Sequence changes in a nanobody against a Streptomyces BsuPI domain protein

The target is an intracellular proteinase inhibitor BsuPI domain-containing protein from Streptomyces.

Target sequence: MRSVKESYRPDEKPKFELVVKNSGGSACKVNFGATAAMFVITDDKGEEHVWNSGDCVRGTGAVLFEVPGSGETKRTVEWDRRRSAPQCATPSGPTAAVPGTYRVEVKVAGVTDRTEFTLEKA

Starting nanobody sequence: EVQLVESGGGLVQPGGSLRLSCAASDYTFSDYDFGWYRQAPGKGREFVAAIETDGSTDYADSVKGRFTISRDNSKNTVYLQMNSLRAEDTAVYYCAAGRKGSLGFDYWGQGTQVTVSS

Co-folded model of the target and the binder:
């Protein structure tokens, strides 16, 4: 997984590109549904919670993507720059994420990957 | 930018039906996934139903078989048909929208009250 840009202007939404590779000989399916894939955004040290895909799920069903045998598939996802809290609660303090350096981590199909990105000052 | 306005809430007896509407202000409506959420007093907001750009639907277990989400791209409107209503369905119902590929829903309506009471 990579961030499409290293830094984002205040009017831009961060985008992340995931590349899922299949080294097996036959096609497989990967579940990107909210119960099988998790995205977490924290500060650059991984210490402060910013956003978690499990806080306000978009659905409970499987979202299956086919990955060709000995091939790959790409998926780009976007974050709205808003902090989250469990059960779709309103976070304490400002909803918008402040300028700074952030870490995004994804866990899907038993694989964990992470990258960093920056939200620019106005 | 998408603005969402919910309507159709009200007071209904147990076993009754209501149809909620969510009108979207953006002509790119067909590029968005939509969802319905609800929040009972003193509780967190919970997922109810979602509909994708391709028409695929998903439901919380507590509403399967009773609620139906649908969309009409020609009217820029999302619907939630609620049948066999129960007291536990009492909540403020929120419409939400997000672009295909967004990690979460980006836009939220102000909500419409549904009260199921005898």
């Amino acid at each position: 997984m990579r961030s499409v840009k290293e830094s984002y202007r205040p009017d831009e939404k961060p985008k992340f590109e995931l590349v899922v590779k299949n080294s097996g000989g036959s096609a497989c399916k990967v579940n990107f549904g909210a119960t099988a894939a998790m995205f977490v955004i924290t500060d650059d040290k991984g210490e402060e919670h910013v956003w978690n895909s499990g806080d306000c799920v978009r659905g409970t069903g499987a979202v299956l993507f086919e990955v060709p045998g000995s091939g790959e598939t790409k998926r780009t996802v976007e974050w709205d720059r808003r902090r989250s809290a469990p059960q779709c609660a309103t976070p304490s303090g400002p909803t918008a994420a402040v300028p700074g350096t952030y870490r995004v981590e994804v866990k899907v199909a038993g694989v964990t990957d992470r990258t960093e990105f920056t939200l620019e000052k106005a | 930018e998408v603005q969402l306005v919910e309507s159709g809430g009200g007071l209904v007896q147990p076993g009754g039906s209501l149809r909620l509407s969510c009108a979207a202000s953006d002509y790119t409506f067909s590029d968005y996934d939509f969802g319905w959420y609800r929040q009972a007093p003193g509780k967190g907001r919970e997922f109810v139903a979602a509909i994708e750009t391709d028409g695929s639907t998903d439901y919380a277990d507590s509403v399967k078989g009773r609620f139906t989400i649908s969309r009409d791209n020609s009217k820029n409107t999302v619907y939630l048909q609620m049948n066999s209503l129960r007291a536990e369905d009492t909540a403020v119902y929120y419409c939400a929208a997000g672009r295909k590929g967004s990690l979460g829903f980006d836009y939220w309506g102000q909500g419409t009250q549904v009260t199921v009471s005898s």

All structures and binding outcomes here are computed predictions, untested by experiment.

1. F105G removes an aromatic ring from the binder's CDR3. The starting design has no reliable pose, so Phe105 has no assignable contacts. The change appears detrimental to predicted binding. The variant's placement is also uncertain, leaving the loss unexplained, and the starting design remains the running best.

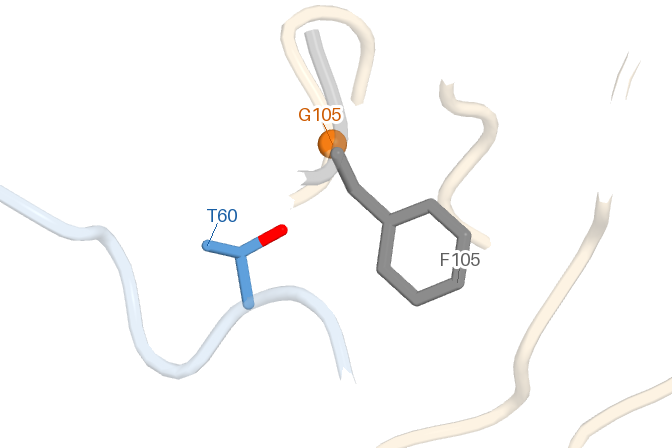
F105G near target Thr60, with the old binder laid onto the new pose, the old side chain gray, the new one orange and target residues blue. These views use one predicted model apiece and draw its polar contacts as dashes; only those that persist from model to model count as bonds in the text.

2. G101E gives a CDR3 glycine, also without assignable contacts, an acidic side chain. After this change, the binder is predicted to hold the target far more tightly, and it becomes the running best. Binder Glu101 forms a backbone-to-backbone hydrogen bond with target Glu78. Replacing flexible glycine may steady the loop against this target strand.

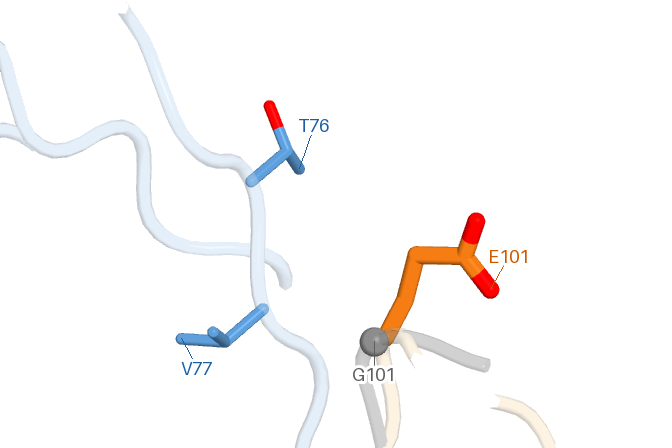
G101E beside target Thr76 and Val77.

3. E52K in CDR2 joins K100P and D106S in CDR3. Binder Glu52 has no stable contact, and Lys100 grazes target Arg58 and Arg75. Binder Asp106 forms a salt bridge with target Lys13 and a backbone hydrogen bond to Arg82, but lies against negatively charged Asp80. The variant behaves as an improved binder in the prediction, and all three changes carry forward. Ser106 trades the salt bridge for a hydrogen bond to target Asp80, while binder Lys52 and Pro100 make only glancing contacts. Relief of charge repulsion may help, though no change is isolated.

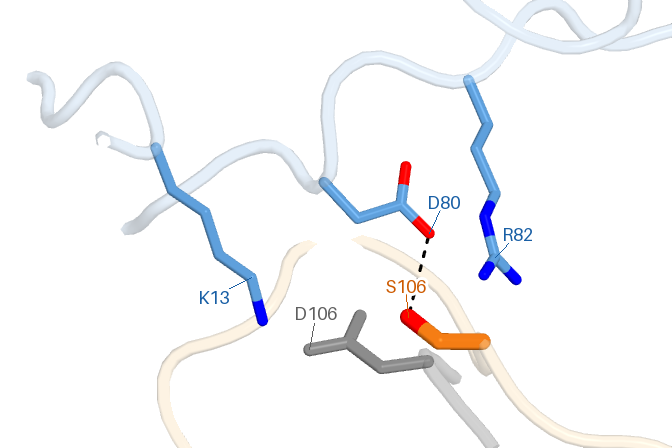
D106S with target Lys13, Asp80 and Arg82.

4. E101R reverses the charge of binder Glu101, which pairs backbones with target Glu78 and rests against its like-charged side chain. The change appears inconsequential for predicted binding, so Glu101 stays. Arg101 keeps the backbone bond and adds a salt bridge to target Glu78, suggesting that the backbone matters more here than charge.

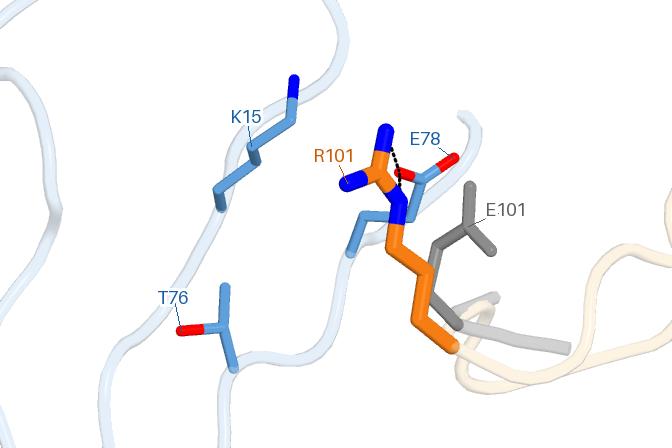
E101R with target Lys15, Thr76 and Glu78.

5. D58F replaces binder Asp58 in CDR2, which nestles against target Gly59 and Thr60 and hydrogen-bonds to the Thr60 side chain and the backbone of Thr60 and Gly61. The modelled hold is then far looser than that of the running best. Phe58 lies against target Thr60 and Gly61 without those bonds, and binder Phe47 loses its contact with Thr60. A nonpolar ring probably cannot satisfy this loop's polar groups.

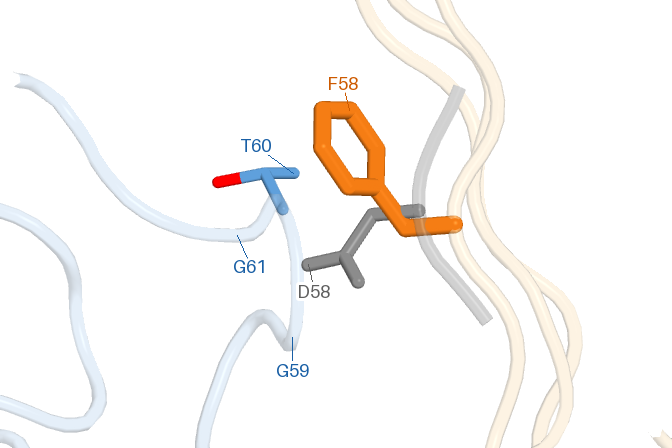
D58F with target Gly59, Thr60 and Gly61.

6. G98D and G104S replace two CDR3 glycines. Both brush target Arg58, and Gly104 also brushes target Trp51. The variant is predicted to be an improved binder and becomes the running best. Binder Ser104 gains a hydrogen bond to target Asp80, while binder Asp98 still hardly reaches the target. The new bond is a plausible cause, although either change might also stiffen the loop.

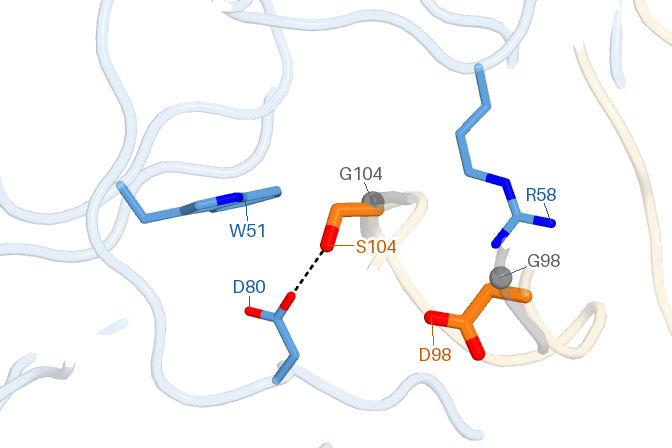
G104S and G98D with target Trp51, Arg58 and Asp80.

7. R99E, P100S and S106T alter CDR3. Binder Arg99 makes a backbone hydrogen bond to target Arg58, which binder Pro100 skims, and Ser106 bonds to target Asp80 and Arg82. Together the changes appear neutral for predicted binding and are not kept. All these bonds survive, probably because backbone bonds can tolerate new side chains and threonine retains serine's hydroxyl.

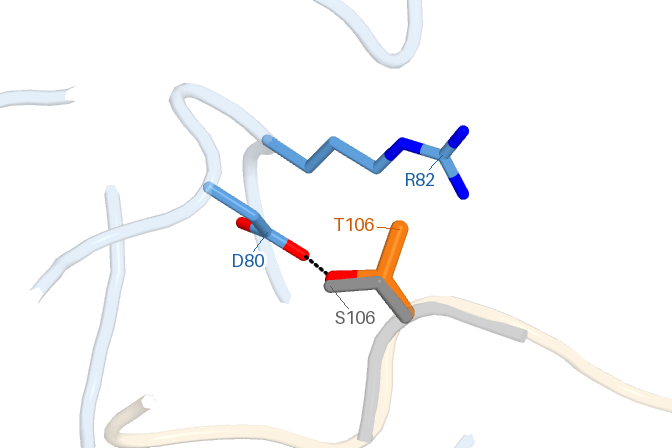
S106T with target Asp80 and Arg82.

8. K52Y and D98L replace charged binder residues that lightly touch target Val63 and Arg58, respectively. Afterward, the binder is expected to hold on far more loosely than the running best does. Tyr52 grazes target Arg58 and Gly59, and Leu98 presses on that arginine. Elsewhere, binder Ser106 loses its hydrogen bond to target Asp80, and packing on target Gly59 and Thr60 thins. The bulkier, less polar pair may shift the binder.

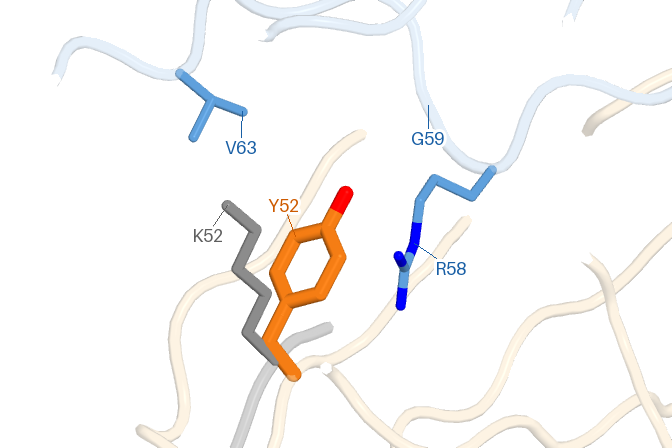
K52Y with target Arg58, Gly59 and Val63.

9. A50D in CDR2 accompanies S102Q and S104Y in CDR3. Binder Ala50 just reaches target Arg58, Ser102 makes a backbone hydrogen bond to it, and Ser104 bonds to target Asp80. The variant behaves as a severely compromised binder in the model. No reliable pose emerges, so contacts cannot explain the loss, though three larger side chains could crowd the interface.

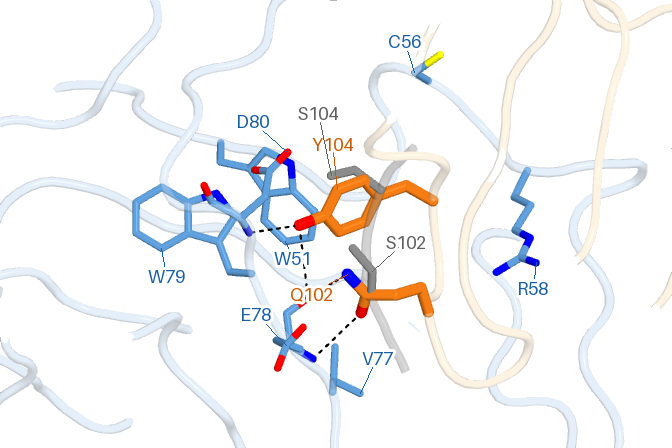
S104Y and S102Q with target Trp51, Arg58, Glu78 and Asp80 among the residues drawn.

10. D33Y changes a CDR1 aspartate that forms a salt bridge with target Arg58, and E101T changes the binder's backbone partner for target Glu78. The pair appears detrimental to predicted binding. Binder Thr101 keeps the backbone bond and adds another hydrogen bond to Glu78, but binder Tyr33 only grazes the arginine. The lost salt bridge is the likelier cause, though it is not tested alone.

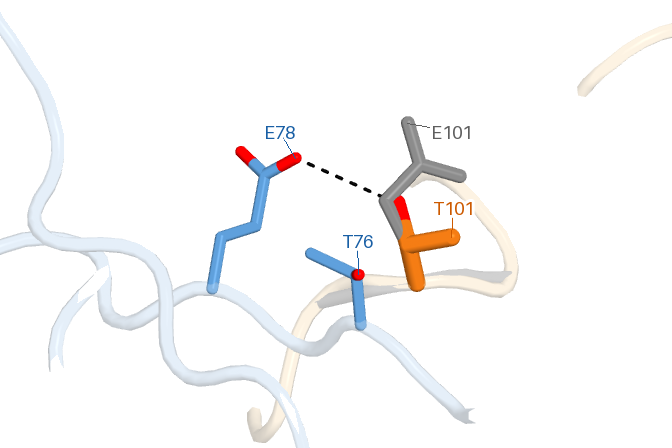
E101T with target Thr76 and Glu78.

11. L103I and S106E both fall in CDR3. Binder Leu103 sits against target Phe39, Trp51, Val77 and Glu78, pairing backbones with the last, while Ser106 bonds to target Asp80 and Arg82. The predicted grip becomes far looser than that of the running best. Ile103 keeps most of leucine's contacts. Glu106 gains a salt bridge with target Lys13 but loses both hydrogen bonds. Those losses, or isoleucine's different branching, may be responsible.

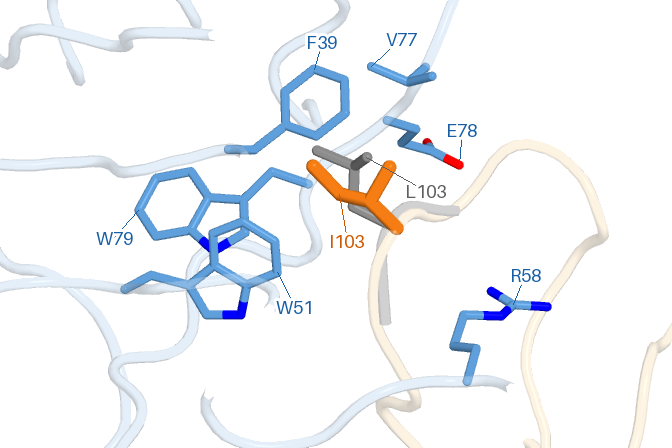
L103I with target Phe39, Trp51, Arg58, Val77, Glu78 and Trp79.

12. D58V puts valine in place of the binder aspartate bonded to target Thr60 and Gly61. The variant is computed to be a badly compromised binder. Val58 merely skims the loop, and binder Phe47 again loses contact with target Thr60. Since valine is close to aspartate in size, missing hydrogen bonds seem a better explanation than bulk.

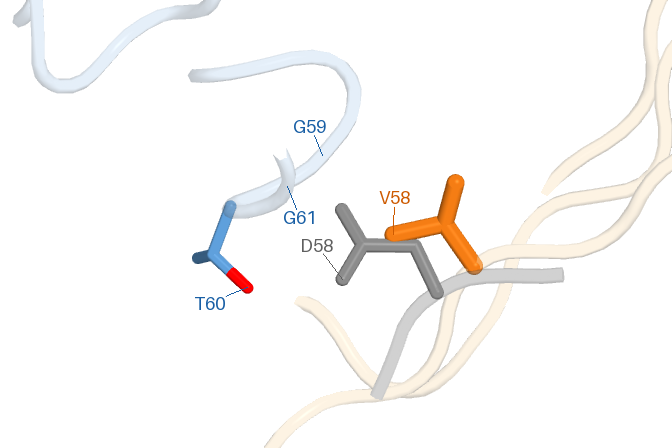
D58V with target Gly59, Thr60 and Gly61.

13. S104I replaces the binder serine that hydrogen-bonds to target Asp80. The change appears strongly detrimental to predicted binding. Ile104 rests against target Trp51 and Asp80, but the bond is gone. Added packing probably cannot repay the cost of covering a carboxylate with a nonpolar group.

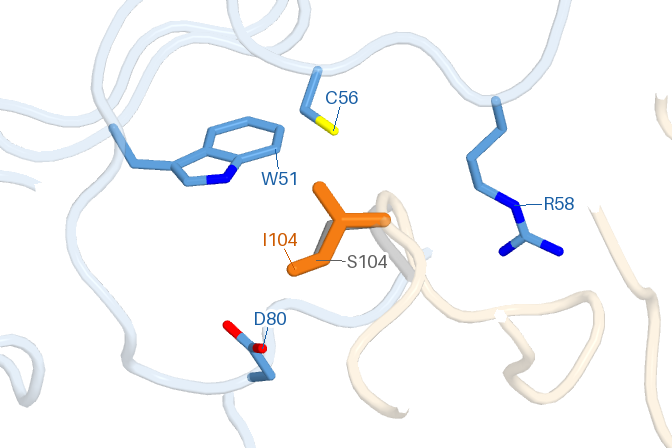
S104I with target Trp51, Cys56, Arg58 and Asp80.

14. R99W and S102E change two binder residues that make backbone hydrogen bonds to target Arg58. After these changes, the modelled binder holds on much more loosely than the running best does. Both bonds persist, and Glu102 gains contacts, including a salt bridge with target Lys13. However, it also approaches target Glu78 and Asp80, and binder Ser104 loses its bond to the latter. Repulsion may outweigh the gains, although R99W could contribute.

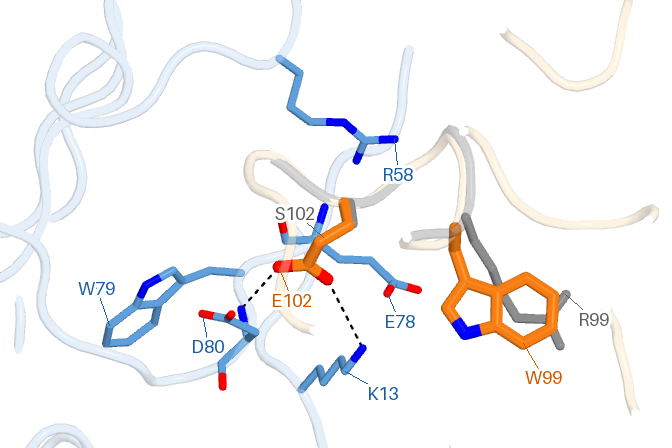
S102E and R99W with target Lys13, Arg58, Glu78, Trp79 and Asp80.

15. P100A comes with two reversions, S104G and S106D. Binder Pro100 skims target Arg58, and both serines hydrogen-bond to target Asp80. The variant is predicted to behave as a much weaker binder. Gly104 gains a backbone bond to target Arg58, but both bonds to Asp80 vanish and binder Asp106 brings a like charge beside it. This fits a preference for hydroxyl partners there.

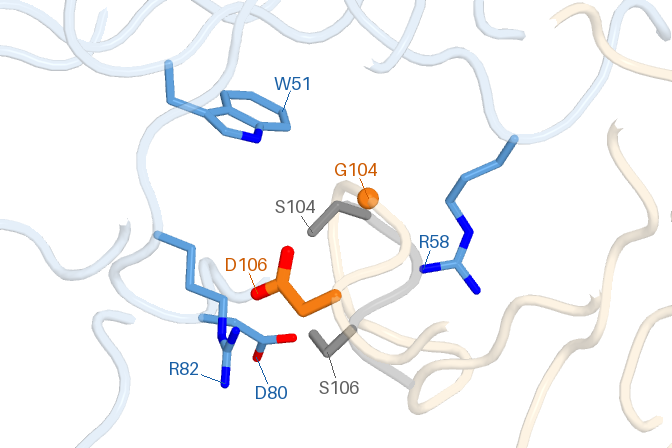
S106D and S104G with target Trp51, Arg58, Asp80 and Arg82.

16. D58Q, P100Q and L103F enlarge three binder residues. Asp58 bonds to target Thr60 and Gly61, Pro100 brushes target Arg58, and Leu103 meets the hydrophobic patch around target Phe39. The combination appears highly detrimental to predicted binding. With no dependable pose, the contacts cannot show which change is responsible.

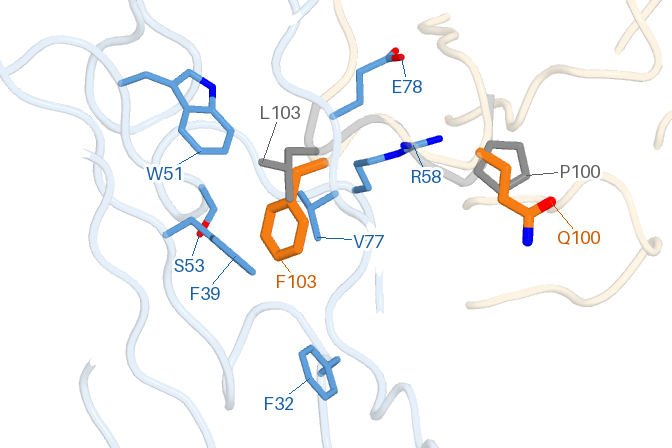
L103F and P100Q with target residues including Phe39, Trp51, Arg58 and Val77.

17. D58N and S106K alter the binder's hydrogen-bonding partners for target Thr60 and Gly61 and for target Asp80 and Arg82, respectively. The expected hold is far looser than that of the running best. Of aspartate's bonds, Asn58 keeps only the one to the target Thr60 backbone. Lys106 loses both of serine's bonds and sits near positively charged target Lys13. Either change could account for the drop.

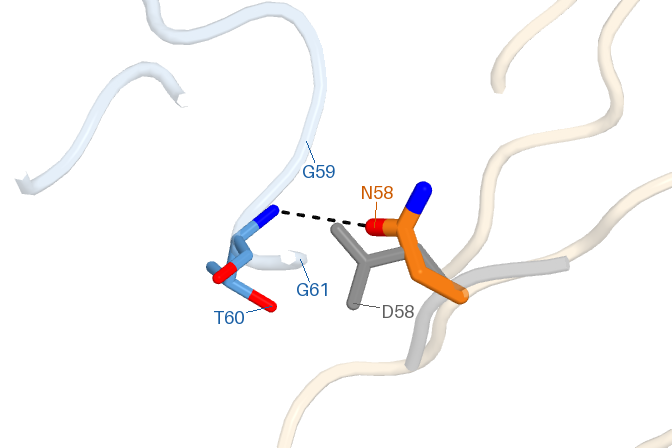
D58N with target Gly59, Thr60 and Gly61.

18. D58Y and F105Y put tyrosines at binder Asp58, bonded to target Thr60 and Gly61, and binder Phe105, which leans on target Arg58. The variant behaves as a heavily compromised binder in the prediction. Its placement is too uncertain to interpret, though the outcome echoes D58F.

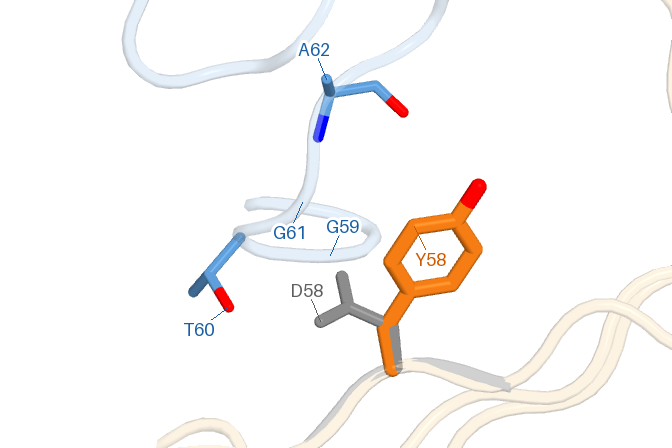
D58Y with target Gly59, Thr60, Gly61 and Ala62, the variant laid onto the earlier design's pose.

19. D58G and Y59V shrink neighbouring CDR2 residues. Binder Asp58 bonds to target Thr60 and Gly61, while Tyr59 only brushes that threonine. The pair appears very detrimental to predicted binding. No trustworthy pose remains to explain why, but glycine cannot supply aspartate's side-chain bonds.

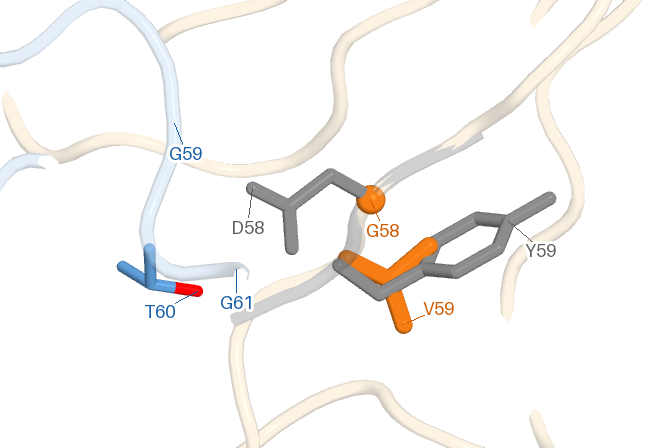
D58G and Y59V with target Gly59, Thr60 and Gly61, the variant laid onto the earlier design's pose.

The overall best is variant 6, carrying E52K, G98D, K100P, G101E, G104S and D106S. It has a confidently modelled interface and is predicted to bind far better than the starting design.

Final sequence: EVQLVESGGGLVQPGGSLRLSCAASDYTFSDYDFGWYRQAPGKGREFVAAIKTDGSTDYADSVKGRFTISRDNSKNTVYLQMNSLRAEDTAVYYCAADRPESLSFSYWGQGTQVTVSS

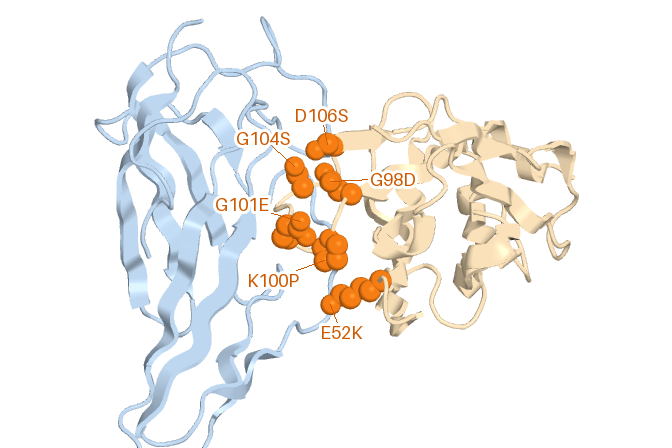
The final complex, with the target pale blue, the binder pale orange and side chains that differ from the start as orange spheres.

The predictions favor a binder whose CDR3 pairs backbones with target Glu78 through positions 101 and 103. Glutamate and arginine serve about equally at 101, where glycine fares far worse. Binder Leu103 covers target Phe39, Trp51 and Val77. Small hydroxyl side chains suit target Asp80: serine at binder position 104, and serine or apparently threonine at 106.

They also favor aspartate at binder position 58, bonded to target Thr60 and Gly61, since every variant replacing it fares far worse. Target Arg58 takes a salt bridge from binder Asp33, aromatic packing from binder Phe47 and Phe105, and backbone bonds from binder positions 99 and 102. The binder's framework residues Tyr37, Arg45 and Trp108, never varied, extend the interface to target Cys56, Val57, Gln87 and Cys88.

The predictions argue against trading hydrogen bonds for hydrophobic bulk, and against acidic side chains at binder positions 102 and 106, near target Asp80, even when they offer a salt bridge to target Lys13.